The chemical problem at this site is to cover exposed nonpolar patches of helix and loop while accommodating the aspartates, glutamate and arginines scattered among them. The target is a bacterial antibiotic biosynthesis monooxygenase, and the binder is a nanobody.

Target: MIAIIVDFEAKPGHGADLRDALLAQASNSKTHEPGCRHFDVVANPDNPEQFLLYELYDDAAAVEAHRAADYYARFRETIDPIVARRDFRQWELL

Starting nanobody: QVQLVESGGGLVQVGGSLRLSCVVSGSVSSLGIMGWYRQAPGKRREMVADIFRSGFANYAGSVKGRFTISRDNAKKTSYLQMNNVKPEDTGVYYCRLLDSPLYWGQGTQVTVSS

Computed backbone of the complex, before any changes:
Amino acid sequence: MIAIIVDFEAKPGHGADLRDALLAQASNSKTHEPGCRHFDVVANPDNPEQFLLYELYDDAAAVEAHRAADYYARFRETIDPIVARRDFRQWELL
Amino acid sequence: QVQLVESGGGLVQVGGSLRLSCVVSGSVSSLGIMGWYRQAPGKRREMVADIFRSGFANYAGSVKGRFTISRDNAKKTSYLQMNNVKPEDTGVYYCRLLDSPLYWGQGTQVTVSS
């Protein structure tokens, strides 16, 4: 399985806006992507602008299906003006 | 069943103004992020404006300073105020709710006449 880990930091004052977008994306992936096994949105209790996503996919085709979803494209467009930092990592789950 | 219903489209003269409304009916998990997209003939659907629950709004560069998005959470409604309209603003305007799932309205036609 493929593990995707994303660190997000919102621009100052946009933590709640980013949270809304991340939760909608997580729900859409878990509901509509049969190859999405897990999708957590984790908040930093000490910094309201910081989040971590932990995502699990069956394989590379499942990751491609996730990136091809219309709601993913809309999500990326929506958060672009409010995100200060995004760090992406793709690892293999043993 | 969730439905998004646009209204307020029609014919408007270049330099004129028009206000679009979108009402959300049915049970939604949240009214998180509302927005407007448009599609001109032969073109792809493009973002016009988004508005977050906080009231923060983001606009396409082509409409900045001319269009204003707003929302009324009690009425489950978003508004697009279109001022100083141009011929390139002609198209079908779609209301959008980015929730789970992503919801679209049926579209309302806006035609800018010279």

All structures and outcomes here are computed predictions, not measurements. Numbering is sequential along each chain. Changed residues belong to the binder, and the partners they touch belong to the target. The reference is the best design so far.

## Trial 1

Ile33Leu + Ser100Glu + Pro101Ser alters CDR1 and CDR3. Ile33 packs against Asp20, Ala21 and Thr78, Ser100 hydrogen-bonds to Ser27 and Asn28, and Pro101 grazes Asn28 and His32. The variant is predicted to bind far more weakly than the starting design. No reliable pose emerges, and no single change can be blamed.

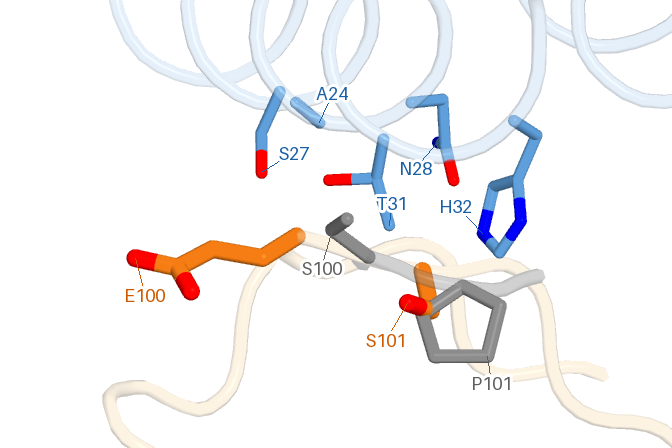
Ser100Glu and Pro101Ser overlaid on the earlier pose near Ser27 and Asn28, with old side chains gray, new ones orange and target residues blue. The close-ups each come from a single predicted structure, whose polar contacts are dashed; the text counts only contacts that most of the models share.

## Trial 2

Ile33Leu + Phe52Leu + Ser54Thr pairs the same CDR1 change with two in CDR2, where Phe52 contacts Asp17, Thr78 and Ile82, and Ser54 hydrogen-bonds to Asp17. The result is a much looser predicted binder, with no dependable placement. The changes look conservative, but shape may matter as much as hydrophobicity.

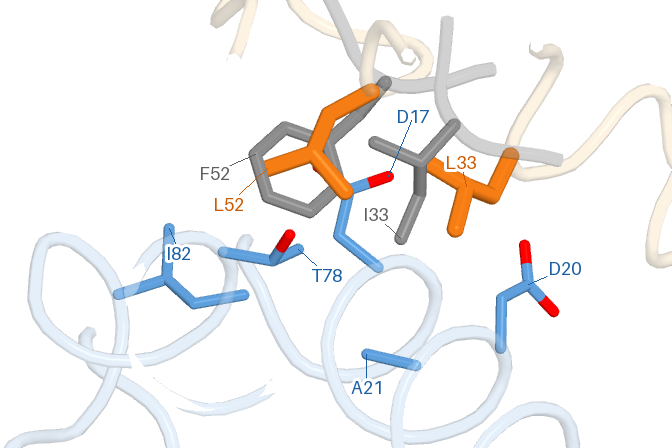
Phe52Leu and Ile33Leu beside Asp17, Ala21, Thr78 and Ile82.

## Trial 3

Arg53Thr + Asp99Gly + Leu102Trp replaces CDR2's salt bridge partner for Asp20, a CDR3 residue whose backbone bonds to Asn28, and a leucine lying against Asp70, Tyr71 and Arg74. These changes are expected to weaken binding sharply. The pose becomes uncertain, and lost charge, added flexibility or extra bulk could each contribute.

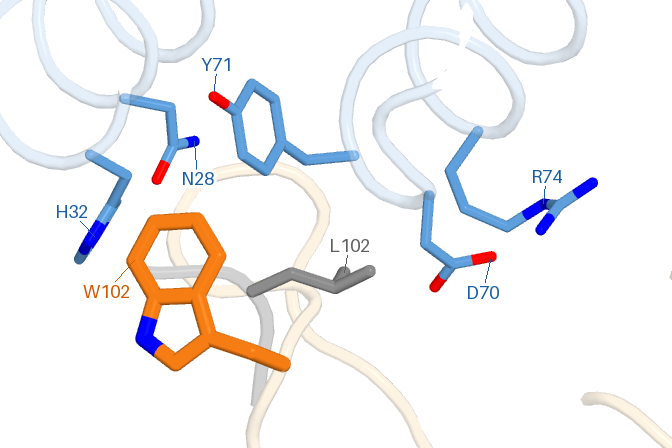
Leu102Trp overlaid on the earlier pose near Asp70, Tyr71 and Arg74.

## Trial 4

Leu102Ile alone reshapes that contact with Asp70, Tyr71 and Arg74. The variant shows much weaker modelled binding than the reference. Ile102 touches Asn28 instead, while the binder's Tyr37 loses its hydrogen bond to Glu77 and its Arg96 and Leu98 release Thr78. Branching nearer the backbone may unsettle this loop arrangement.

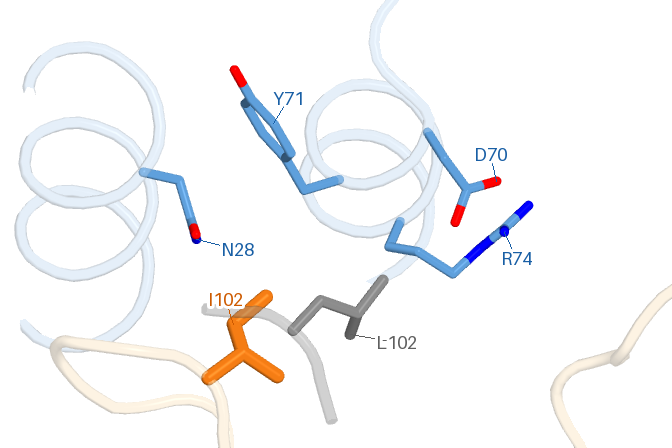
Leu102Ile with Asn28, Asp70, Tyr71 and Arg74.

## Trial 5

Phe52Val shrinks the side chain spanning Asp17, Thr78 and Ile82. The variant is predicted to be a far looser binder, without a credible pose. Valine probably cannot cover the surface that the ring does.

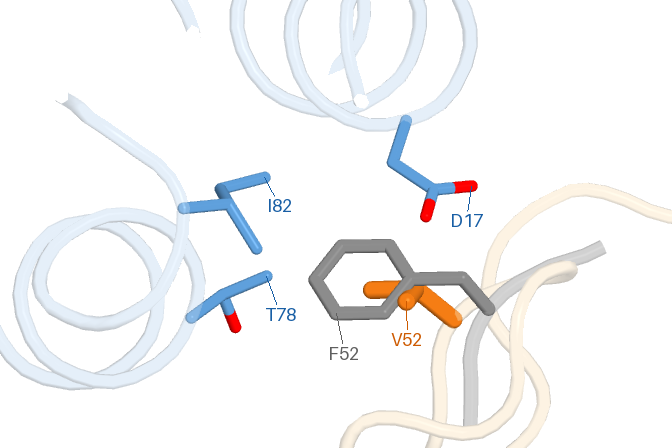
Phe52Val facing Asp17, Thr78 and Ile82.

## Trial 6

Asp50Trp + Phe52His + Asn58Asp changes that ring, Asp50's hydrogen bond to Thr78 and Asn58's contact with Pro81, all in CDR2. Computed binding falls steeply. No convincing complex forms, perhaps because tryptophan crowds the interface or histidine is too polar.

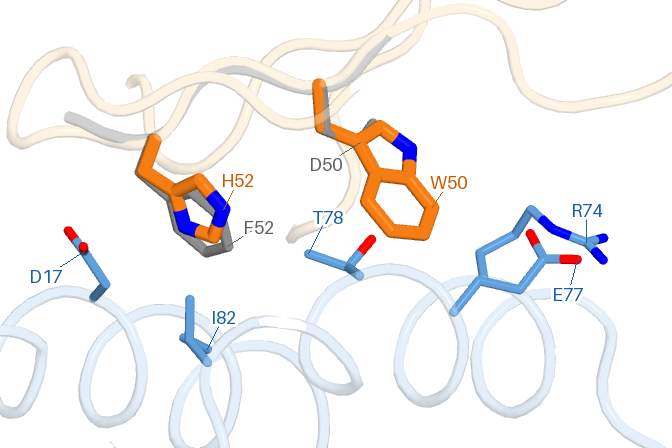
Phe52His and Asp50Trp overlaid on the earlier pose near Asp17, Thr78 and Ile82.

## Trial 7

Ser100Glu alone replaces the serine bonded to Ser27 and Asn28. The variant is predicted to bind more strongly, and it becomes the reference.

Glu100 makes no persistent contact. Instead, the binder's Arg96 trades Thr78 for a salt bridge with Asp70, its Leu98 moves from Thr78 onto Ala21 and Ala24, and its Tyr37 releases Glu77. The benefit therefore seems indirect, with the nonpolar leucine finding a suitable alanine patch.

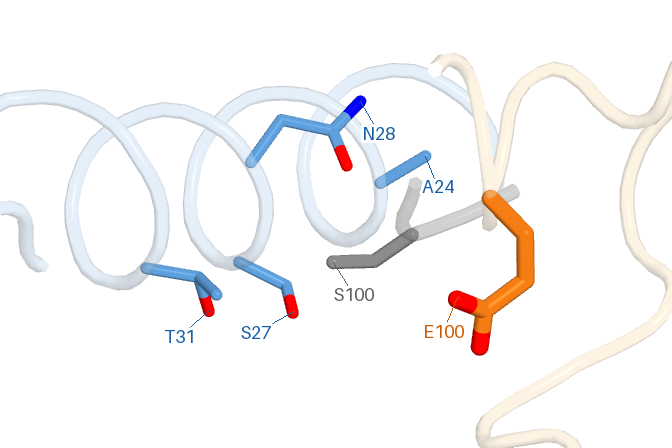
Ser100Glu near Ala24, Ser27, Asn28 and Thr31.

## Trial 8

Ser30Asp + Pro101Ser + Leu102Ile comes next. Ser30 in CDR1 has no lasting partner, Pro101 now rests on Asn28 and Tyr71, and Leu102 on His32. The result is a tighter predicted binder, and all three changes are kept.

The pose shifts. Asp30 remains free, Ser101 brushes Ala24 and Ile102 packs against it. The binder's Ile33 leaves Asp20, Ala21 and Thr78 for Asp17, its Phe52 gains Pro81, and its Arg53 bonds to the backbone of Ala16. Credit cannot be divided, but Leu102Ile was harmful in trial 4, so its effect likely depends on the surrounding loop.

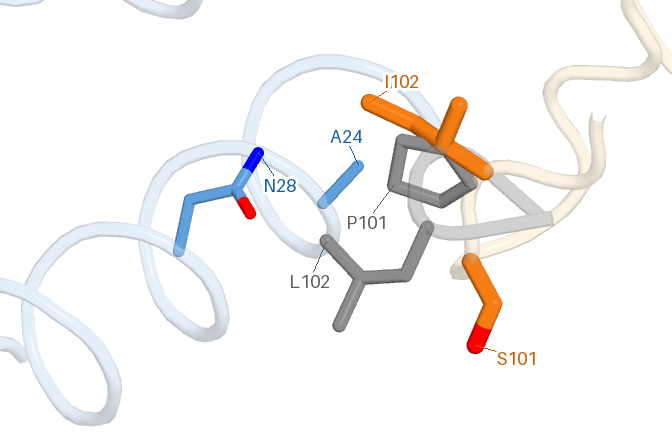
Pro101Ser and Leu102Ile near Ala24 and Asn28, with the old binder overlaid on the new pose.

## Trial 9

Asp50Tyr + Phe52Leu + Ser54Glu revisits CDR2, where Asp50 now skims Thr78, Phe52 covers Asp17, Pro81 and Ile82, and Ser54 grazes His14. Binding is expected to become much weaker. The pose is unresolved, possibly through ring loss, crowding at position 50 or another acid near Asp17.

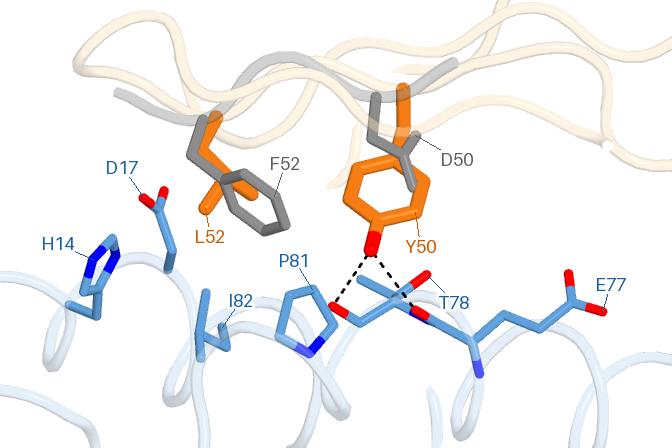
Phe52Leu and Asp50Tyr near Asp17, Thr78, Pro81 and Ile82.

## Trial 10

Gly32Phe + Phe52Leu + Glu100Tyr alters the same ring and two other sites. Gly32 in CDR1 lightly touches Asp17 and Asp20, while Glu100 now packs against Leu23 and pairs backbones with Ala24. Far weaker binding is expected, with no trustworthy pose. Besides the loss of Phe52, there may be no room for a ring at position 32.

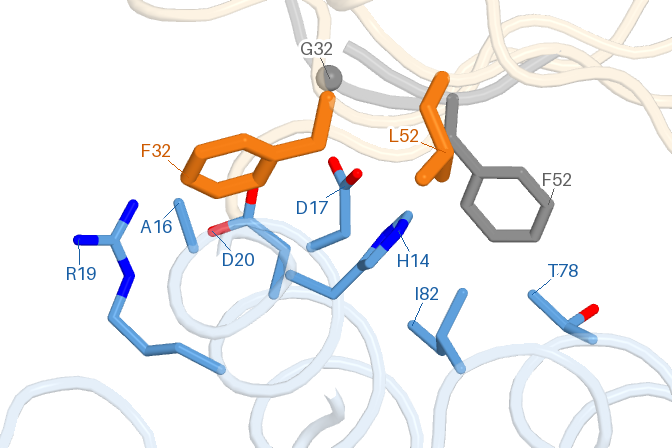
Phe52Leu and Gly32Phe overlaid on the earlier pose near Asp17, Asp20 and Ile82.

## Trial 11

Asn58Tyr enlarges a residue resting on Pro81. The variant is predicted to bind about as tightly as the reference, which stands. Tyrosine keeps the same partner, suggesting a tolerant edge position.

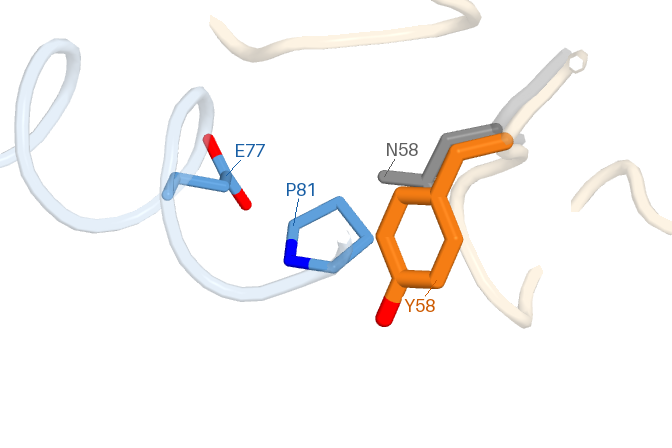
Asn58Tyr beside Glu77 and Pro81.

## Trial 12

Ile33Arg + Arg96Ala + Ile102Phe changes the residues packing on Asp17, hydrogen-bonding once again to Thr78, and packing on Ala24, respectively. This loosens modelled binding greatly. No firm pose remains, so any benefit from putting arginine near Asp17 is apparently outweighed.

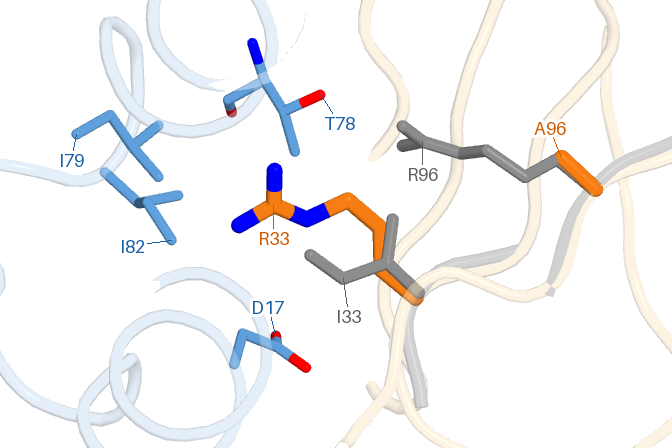
Ile33Arg and Arg96Ala overlaid on the earlier pose near Asp17 and Thr78.

## Trial 13

Gly32Ala adds one methyl group beside Asp17 and Asp20. The variant is expected to bind much more weakly.

Ala32 only grazes Asp20, and the pose moves. The binder's Ile33 returns from Asp17 to Ala21 and Thr78, and its Asp50 bonds to Thr78, but its Phe52 loses Pro81 and its Arg53 loses the Ala16 bond. Glycine's size or backbone freedom probably enables the newer pose.

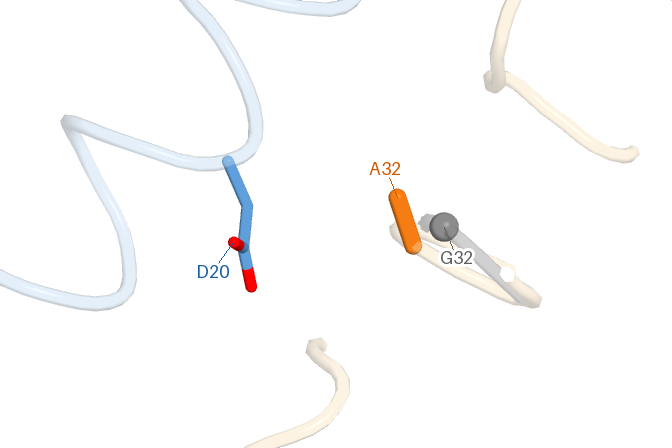
Gly32Ala beside Asp20, with the old binder overlaid on the new pose.

## Trial 14

Arg53Gln neutralizes a residue that forms salt bridges with Asp17 and Asp20 and bonds to the Ala16 backbone, although it sits near the like-charged Arg19. The result is a far looser predicted binder, with no settled pose. Pairing with two acids likely outweighs that repulsion, and glutamine lacks the charge and reach.

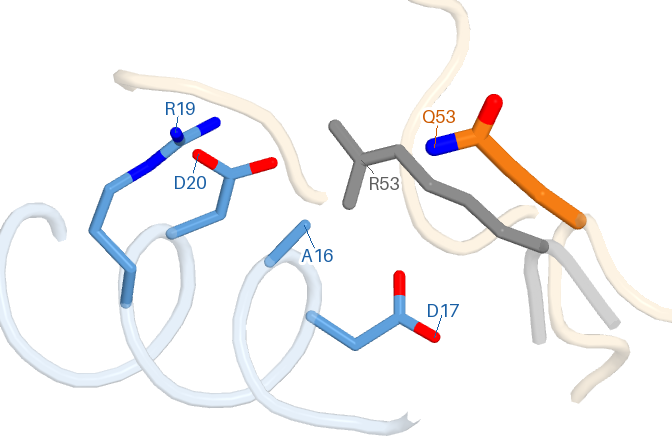
Arg53Gln overlaid on the earlier pose near Ala16, Asp17, Arg19 and Asp20.

## Trial 15

Asp50Asn turns an acid in light contact with Thr78 into an amide. It is predicted to tighten binding, and it joins the reference. Asn50 still only skims Thr78, but the binder's Ile33 regains packing there. The contacts explain little, though a neutral group may be easier to bury against this acid-rich surface.

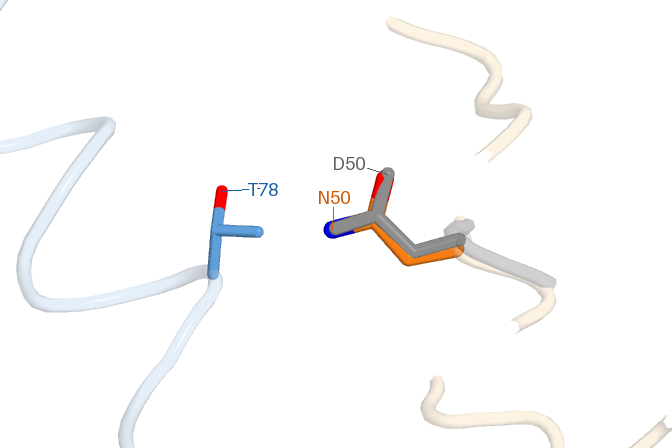
Asp50Asn next to Thr78.

## Trial 16

Phe52Pro removes the aromatic contact with Asp17, Pro81 and Ile82. The variant shows far weaker computed binding. The binder cannot be placed reliably, presumably because proline covers less surface and may also distort CDR2.

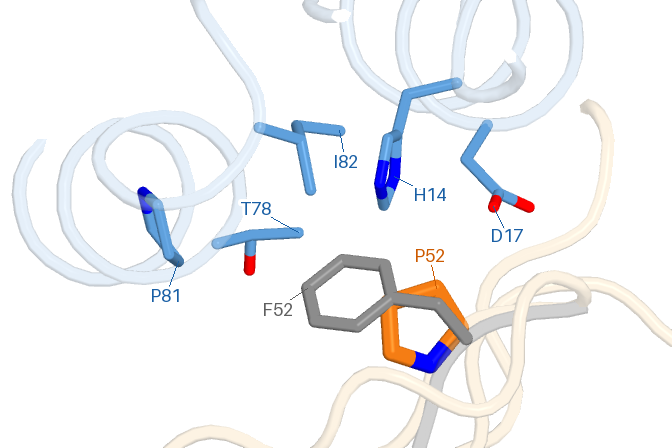
Phe52Pro facing Asp17, Pro81 and Ile82.

## Trial 17

Ser54Thr adds a methyl to the serine grazing His14. Predicted binding is on par with the reference, so serine stays. Threonine packs more fully against His14, but this peripheral contact seems worth little.

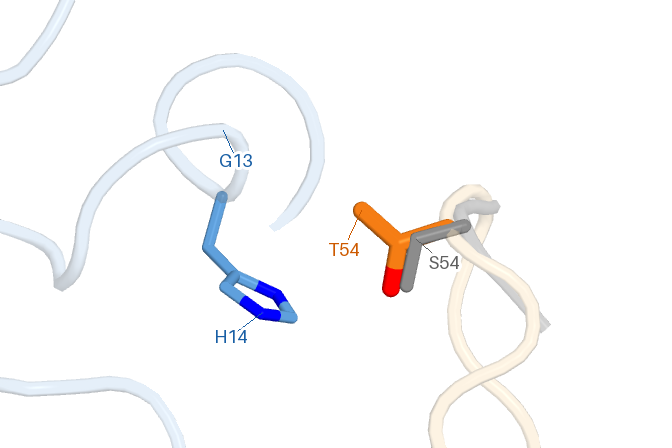
Ser54Thr beside Gly13 and His14.

## Trial 18

Phe52Lys + Phe56Leu + Ser101Gly replaces both CDR2 rings over Pro81 and Ile82, with Phe56 also touching His14, plus the serine brushing Ala24. Binding is expected to be much weaker. No clear pose survives, probably reflecting lost aromatic packing, though the three effects cannot be separated.

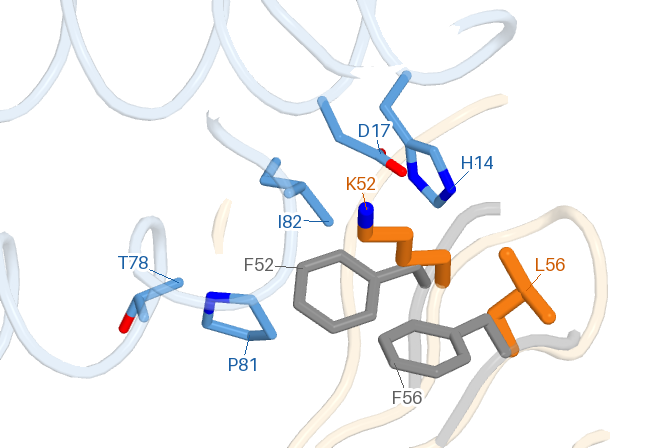
Phe52Lys and Phe56Leu overlaid on the earlier pose near His14, Asp17, Pro81 and Ile82.

## What the target wants

The best design comes from trial 15 and carries Ser30Asp + Asp50Asn + Ser100Glu + Pro101Ser + Leu102Ile. It is predicted to bind far better than the start, with a confidently modelled interface.

Final nanobody: QVQLVESGGGLVQVGGSLRLSCVVSGSVSDLGIMGWYRQAPGKRREMVANIFRSGFANYAGSVKGRFTISRDNAKKTSYLQMNNVKPEDTGVYYCRLLDESIYWGQGTQVTVSS

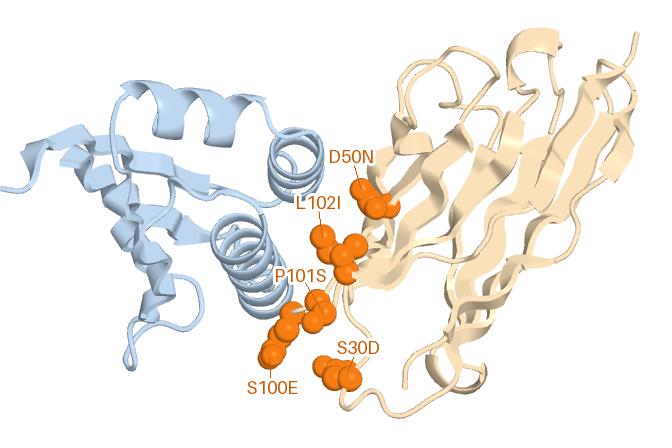
The final complex, with the target pale blue, the binder pale orange and changed side chains as orange spheres.

The predictions favor phenylalanine at binder position 52 over the target's Pro81 and Ile82, arginine at 53 for Asp17 and Asp20, glycine at 32, and neutral asparagine over aspartate at 50.

In CDR3 they favor Leu98 and Ile102 against the target's alanine patch, with isoleucine succeeding only in the remodelled loop. Glu100 is retained despite lying near the target's Asp20. The binder's Ile33, Phe56 and Arg96 also make contacts but are never varied alone, and its framework residues Tyr37, Met47 and Trp104 cover the target's Arg74 and Glu77.

Positions 54 and 58 tolerate the substitutions tested singly. The predictions argue against replacing Phe52, neutralizing Arg53 or adding even a methyl at position 32.